# Minibinder substitutions at a helical site on an RNA polymerase sigma factor

The target is a sigma factor, the subunit that directs bacterial RNA polymerase to promoters, or possibly one domain of it. Its site is mostly helical and mixes hydrophobic side chains with several arginines.

Target sequence: MLNPSSSPSDNPEPEVGWMARIREGDMDAFRLLVETHQARVIGTISKMLGSDAEAEDLAQQVFIRVWRSAPRYQPTAKFTTWLFRITRNLVFNELRRKRHFSDQSEETPEPIERAEKEPDRVLLGEELQNAIQAAINQLSESQRMAIILRRYEEMPYEEIAKVMGTSVPAVKSILFRARAELRERLAKYLN

Starting 63-residue minibinder: KKPISISEFLRFILYYDDDDDFFILLFLLIKILKTFKDPEEIERALSPIVNFFDDSFDDDDFE

In silico complex, binder last:
Amino acid sequence: MLNPSSSPSDNPEPEVGWMARIREGDMDAFRLLVETHQARVIGTISKMLGSDAEAEDLAQQVFIRVWRSAPRYQPTAKFTTWLFRITRNLVFNELRRKRHFSDQSEETPEPIERAEKEPDRVLLGEELQNAIQAAINQLSESQRMAIILRRYEEMPYEEIAKVMGTSVPAVKSILFRARAELRERLAKYLN
Amino acid sequence: KKPISISEFLRFILYYDDDDDFFILLFLLIKILKTFKDPEEIERALSPIVNFFDDSFDDDDFE
């Protein structure tokens, strides 16, 4: 059995073998793949959409796409890069759909957190935490995705560029502009 | 080493000019704000981060 909890980038990729088994209809291989990657896919989608419930639904669609892609799967990139390309496509489509409906409904921004539910929620820092989250939510879809992949998934710039279908200089430019926008929006909290 | 206030730490982040370190620092701040309820705990958690990234904020070694 593999050590899935600390699968560093230098381990062999068991997912290549799992995809070959999935191509043959092996449901156990599919379950292992989902169990290994489900949390990171849900976590990324949740950070992009601002909703855990919506993230679980969309993650199911990601893994349905993984299953349906197995006959054509070629291991030419790292599995996580390929997986996040699917994830990115589905998330961006969902954000475009939500923006369309939001323009029609005049919806307010989502609340960022609930102060009373978890030990990880810091009541005294709530105003600043909310301000930071609101500033991140004002960033473009590409800016938010690049930040999430770089910071939470710890992806090298080359792999982020592959996920986003662009170049390393473009990823660096996206992150530079994201920093500049966050700096501008958060400057009012320096006093 | 002296505790740094949340506002002082935010200024340190916004003053920082490296893109990667800016985001590391910002997300460390978010994690600390989520983890600790007590402002004194928050400030104590922030101070070592400043020391790691910029020794000019840490004068405790002179005492």

The binder meets the site with its first two helices and the loop between them. Residues numbered above 100 belong to the target, and all others to the binder. All structures and binding effects described here come from computation rather than experiment. Each variant is built on and compared with the template, the best design up to that point.

## R11L+F27L+L33W

R11L+F27L+L33W is predicted to weaken binding greatly. In the template, R11 lies against L190, F27 sits among I136, I147, R151 and Y152, and L33 meets L128 and Q129. The variant cannot be placed reliably on the target, so its contacts are unknown and no single substitution can be blamed.

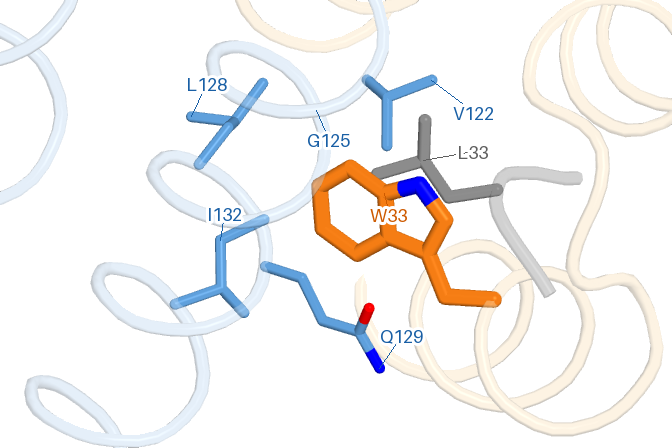
L33W is shown near target L128, Q129 and I132, with the old side chain gray, the new one orange and target residues blue. In every panel, a dashed line is a polar contact in that particular model; the text follows the consensus of the predictions, so the two can differ.

## F27D+L33N

With F27D+L33N, the modelled interaction gets much weaker, and no dependable binding arrangement emerges. Both substitutions put polar groups on the contact face of helix 2. Burying an aspartate beside I136 and I147, or an asparagine against L128, would plausibly be costly.

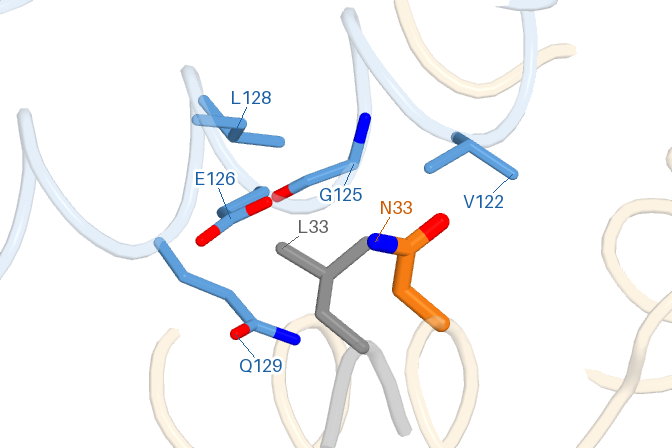
L33N is shown with target G125, L128 and Q129.

## Y16R+D19E+F23I

Y16R+D19E+F23I is predicted to destabilize the complex. R16 keeps the backbone hydrogen bond to R183 but loses the one to R179, and E19 touches R179 without the former salt bridge. I23 retains I147 and R179 and picks up R151, but no longer reaches L175, A178 or L182. A shallower fit and looser hold on R179 probably outweigh a new contact between L26 and L186.

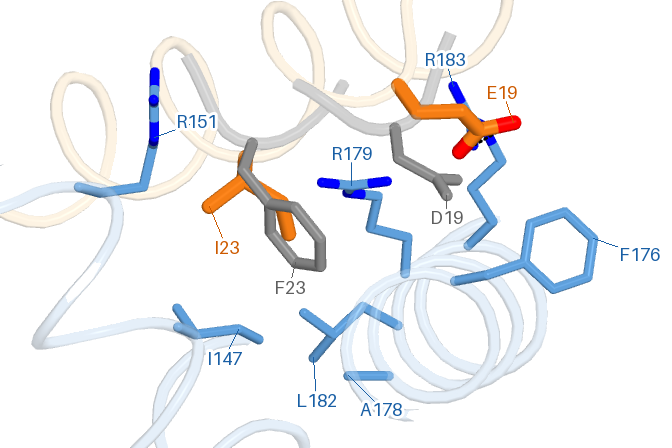
F23I and D19E are shown with target I147, R151, R179 and L182.

## F27I+K37R

The modelled interaction gets weaker with F27I+K37R. I27 stays against R151 and Y152 but loses I136 and I147, while residue 37 only grazes V122 in either form. The likelier cause is that isoleucine cannot fill the space the aromatic ring occupied.

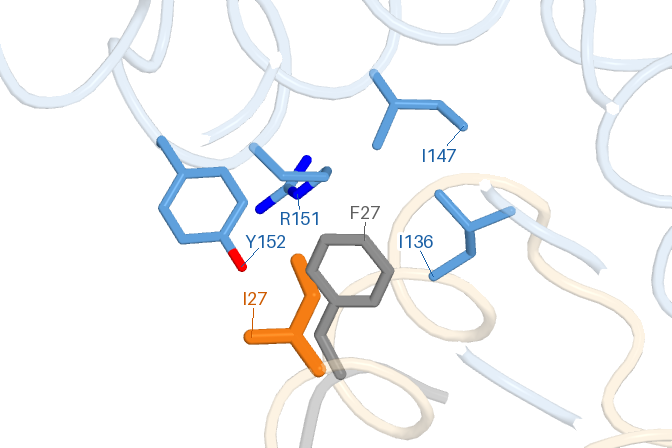
F27I is shown with target I136, I147, R151 and Y152.

## F22M+F36M

F22M+F36M is predicted to destabilize the complex severely. M22 lies against R179 and L182 just as F22 does, and residue 36 has no consistent target contact before or after. The contacts do not explain the loss.

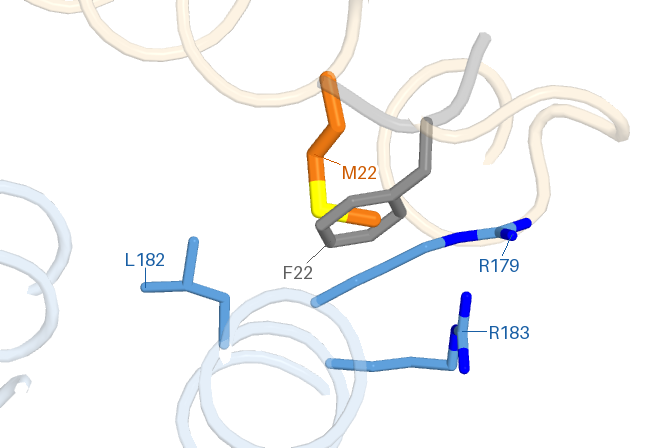
F22M is shown with target R179, L182 and R183.

## L14E+D19F+K34H

L14E+D19F+K34H is predicted to weaken binding sharply, leaving the binder's placement uncertain. In the template, L14 nestles against R183, L186 and L190, D19 pairs with R179, and K34 rests on Q129. Adding charge beside the target's leucines and removing it beside an arginine could both be harmful.

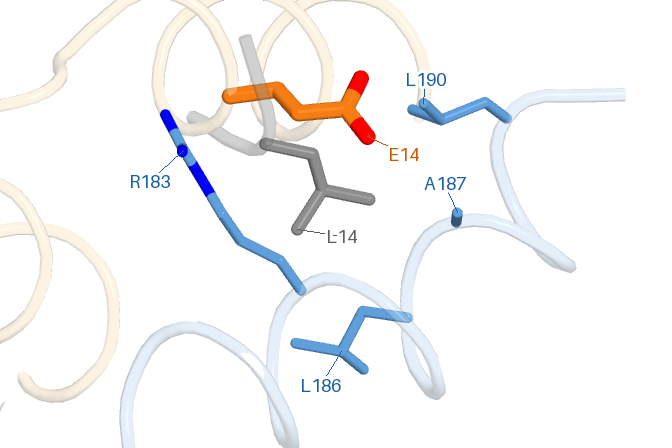
L14E is shown with target R183, L186 and L190.

## R11S+L26S+P39K

For R11S+L26S+P39K, the modelled interaction gets far weaker, and no trustworthy complex is obtained. The serines replace longer side chains that covered L190 (R11) and I132 (L26), whereas P39 has no stable target contact in the template. Lost nonpolar coverage is a possible cause, as is a change in the binder's fold.

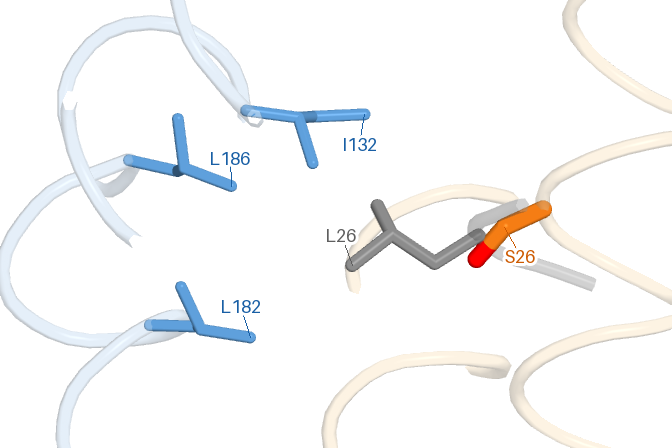
L26S is shown with target I132, L182 and L186.

## S7K+I30L

S7K+I30L is predicted to strengthen binding. S7 only brushes the target's C-terminus, whereas the longer K7 lies against L124 and L190 and hydrogen-bonds to the N191 backbone. Lysine appears suited to this spot because it combines a nonpolar stem with a polar tip. L30 keeps the contact with I132 and adds Q129, so either substitution may contribute. Both are carried forward in the new template.

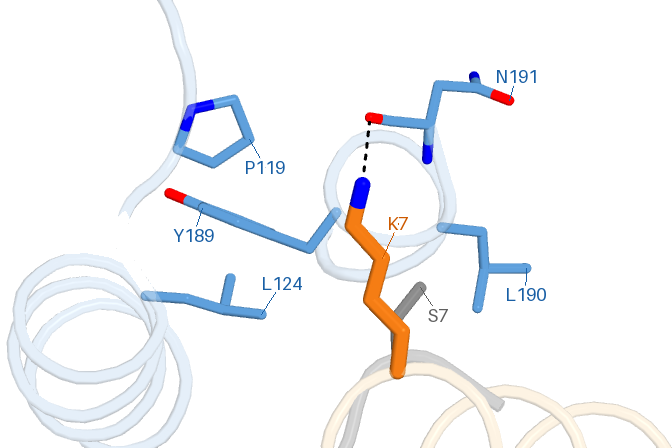
S7K is shown with target L124, L190 and N191.

## F22Q+F23W

F22Q+F23W is predicted to cause a large destabilization of the complex. Q22 trades the ring's contacts with R179, L182 and R183 for a hydrogen bond to R179. The bulkier W23 reaches L139 and R151 but leaves L175 and R179. D20 gains a salt bridge to R151, while K7 slips off L190 and the L14 side chain off R183, suggesting that the binder shifts to a poorer overall fit.

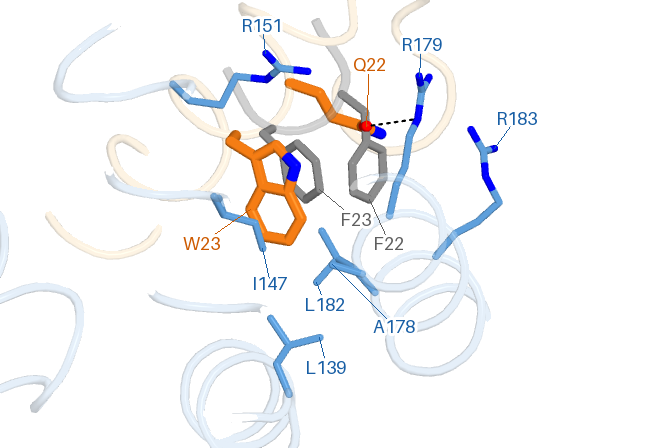
F23W and F22Q are shown with target L139, I147, R179 and L182.

## I6V+K7Y+P39E

The modelled interaction gets weaker with I6V+K7Y+P39E. V6 gives up L124 and only skims L128. Y7 contacts L124 and Y189 but loses L190 and the hydrogen bond to N191, and L10 parts from Y189. Residue 39 still makes no lasting contact, so looser seating of helix 1 is the more apparent explanation.

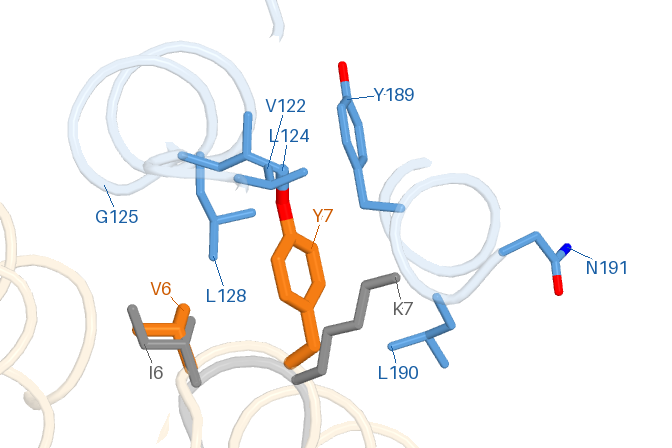
K7Y and I6V are shown with target L124, Y189, L190 and N191.

## D19E+F22Y

D19E+F22Y is predicted to weaken binding. E19 abandons the salt bridge with R179, instead touching L175 and hydrogen-bonding to the F176 backbone. Y22 keeps R179 but loses L182 and R183. Although each substitution adds only a methylene or a hydroxyl, the fit around R179 seems sensitive to such small differences.

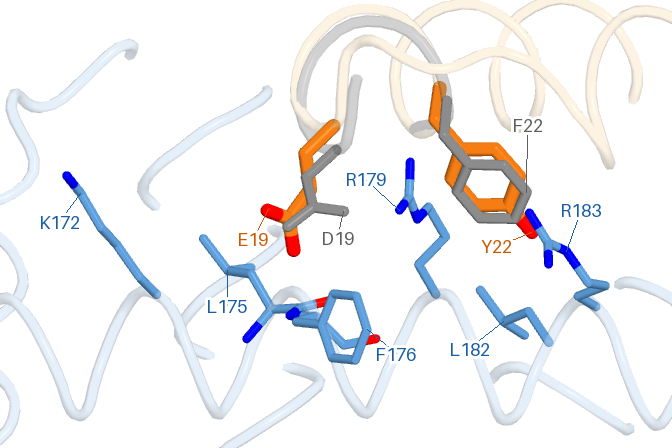
D19E and F22Y are shown with target L175, F176, R179 and L182.

## L14M+D20E

L14M+D20E leaves the modelled interaction essentially unchanged. M14 preserves the backbone hydrogen bond to R183 and the contacts with R183, L186 and L190. E20, like D20, forms a salt bridge with R150 and a hydrogen bond with Y157. Both positions appear to tolerate a chemically similar side chain, and the template is retained.

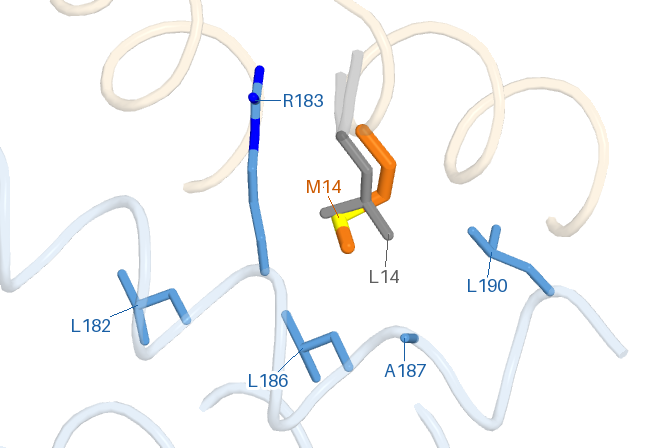
L14M is shown with target R183, L186 and L190.

## R11F+D19E+F23H

R11F+D19E+F23H is predicted to destabilize the complex heavily. F11 still covers L190 but cannot make the hydrogen bond that R11 donates to its backbone in this template. E19 again bonds to the F176 backbone and lacks the R179 salt bridge, although D17 now forms one. H23 gains R151 but loses L175, A178 and L182, suggesting that a smaller, polar ring fills this pocket poorly.

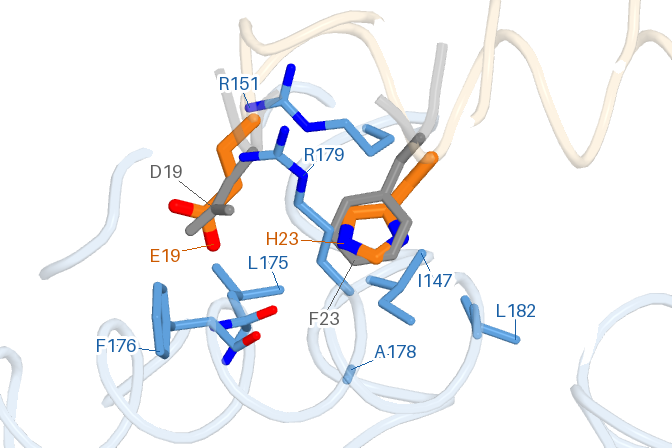
F23H and D19E are shown with target I147, L175, R179 and L182.

## R11I+L28I+L30Y

With R11I+L28I+L30Y, the modelled interaction gets weaker. I11 touches L190 without the backbone hydrogen bond, K7 loses L190, and I28 drops a marginal contact with R151. Y30 keeps Q129 and I132 and adds a hydrogen bond to Q133, while L14 gains A187. The losses around L190 may outweigh these additions.

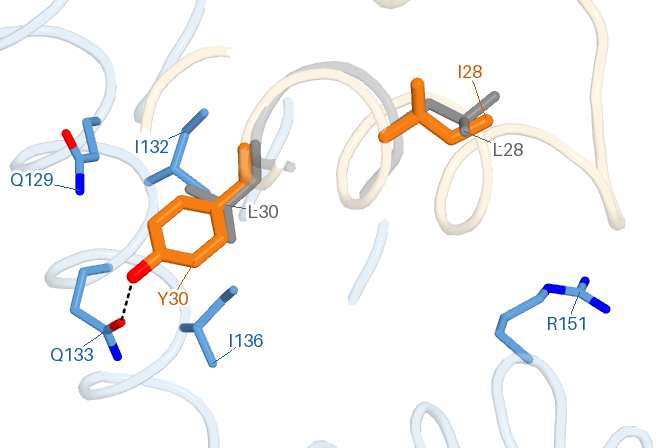
L30Y and L28I are shown with target Q129, I132, Q133 and R151.

## Y16Q+I24S+F27Y

Y16Q+I24S+F27Y is predicted to stabilize the complex. Q16 maintains the hydrogen bonds to R179 and R183, which run through the backbone. S24 stays against R151 and adds a hydrogen bond that isoleucine's side chain cannot offer. Y27 gives up R151 but remains among I136, I147 and Y152. A polar partner for R151 beside a preserved aromatic ring may explain the gain, though no substitution is tested alone. All three enter the template.

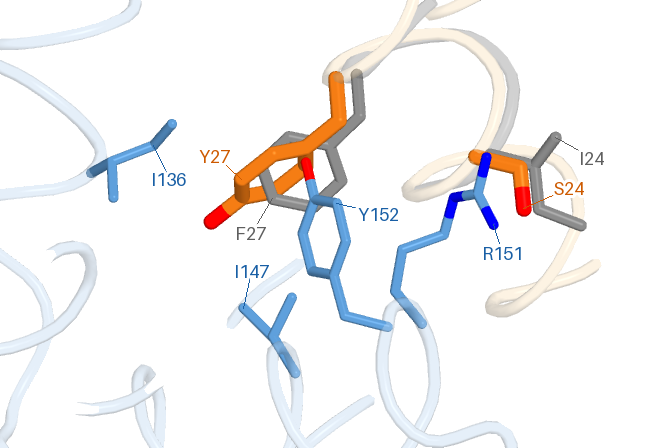
F27Y and I24S are shown with target I136, I147, R151 and Y152.

## D20E+F23M+L30I

D20E+F23M+L30I is predicted to weaken binding greatly. M23 loses L175 and A178, and I30 loses Q129. E20 pairs with R179 as well as R150, but the backbone bonds from Q16 and D17 to R179 disappear, and L10 leaves L128. New contacts form between D19 and R183, F22 and R183, and L14 and A187, evidently without compensating. Since D20E was tolerated alongside L14M, the other two substitutions are the likelier causes.

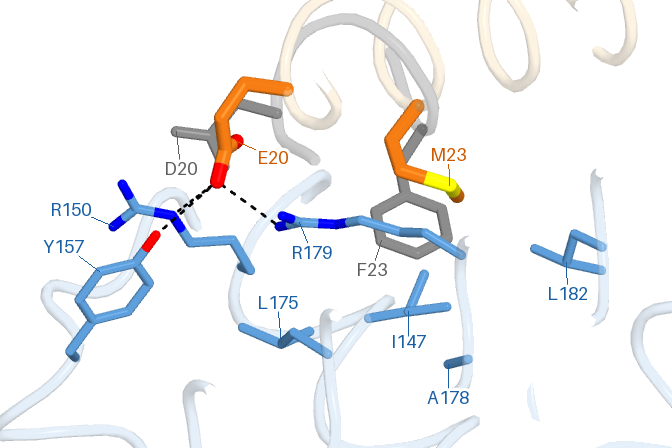
F23M and D20E are shown with target I147, R150, L175 and R179.

## The resulting design

The best design overall carries S7K+Y16Q+I24S+F27Y+I30L. It is predicted to bind much more strongly than the starting design, and its interface is modelled with confidence. In this complex, helix 3 also participates, with P39 against R121 and V122 and a salt bridge from E43 to R121.

Final sequence: KKPISIKEFLRFILYQDDDDDFFSLLYLLLKILKTFKDPEEIERALSPIVNFFDDSFDDDDFE

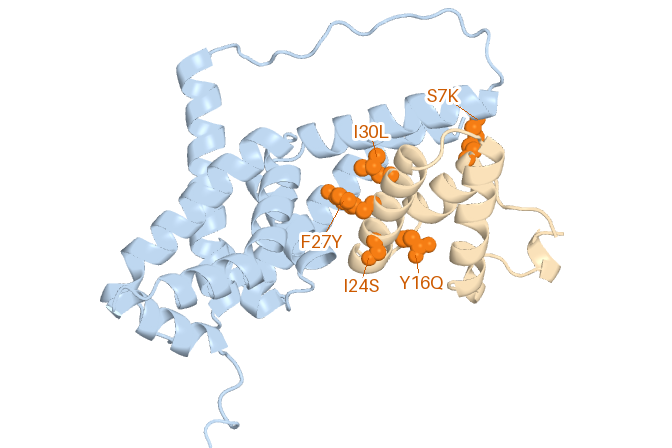
The whole final complex is shown with the target pale blue, the binder pale orange and side chains that differ from the start as orange spheres.

## What the target wants from a binder

The predictions favor an aromatic center on helix 2: phenylalanine at 22 against R179 and L182, phenylalanine at 23 in the pocket formed by I147, L175, A178 and L182, and tyrosine or phenylalanine at 27 beside I136 and Y152. Leucines at 26, 29, 30 and 33 extend this surface toward I132 and L128. On helix 1, L10 and either leucine or methionine at 14 cover the patch around L190.

Around this center, the favored designs have long, basic side chains at 7 and 11 bonding to the target's C-terminal backbone, and a loop whose backbone at 16 and 17 engages the nearby arginines. They place aspartate at 19 for R179, an acidic residue at 20 for R150, and serine at 24 for R151.

The predictions disfavor replacing F22 or F23, removing the ring at 27, lengthening D19, giving up R11, or putting short polar or acidic side chains at 14, 26 or 33. Because every variant combines substitutions, these preferences are inferred from patterns rather than isolated effects.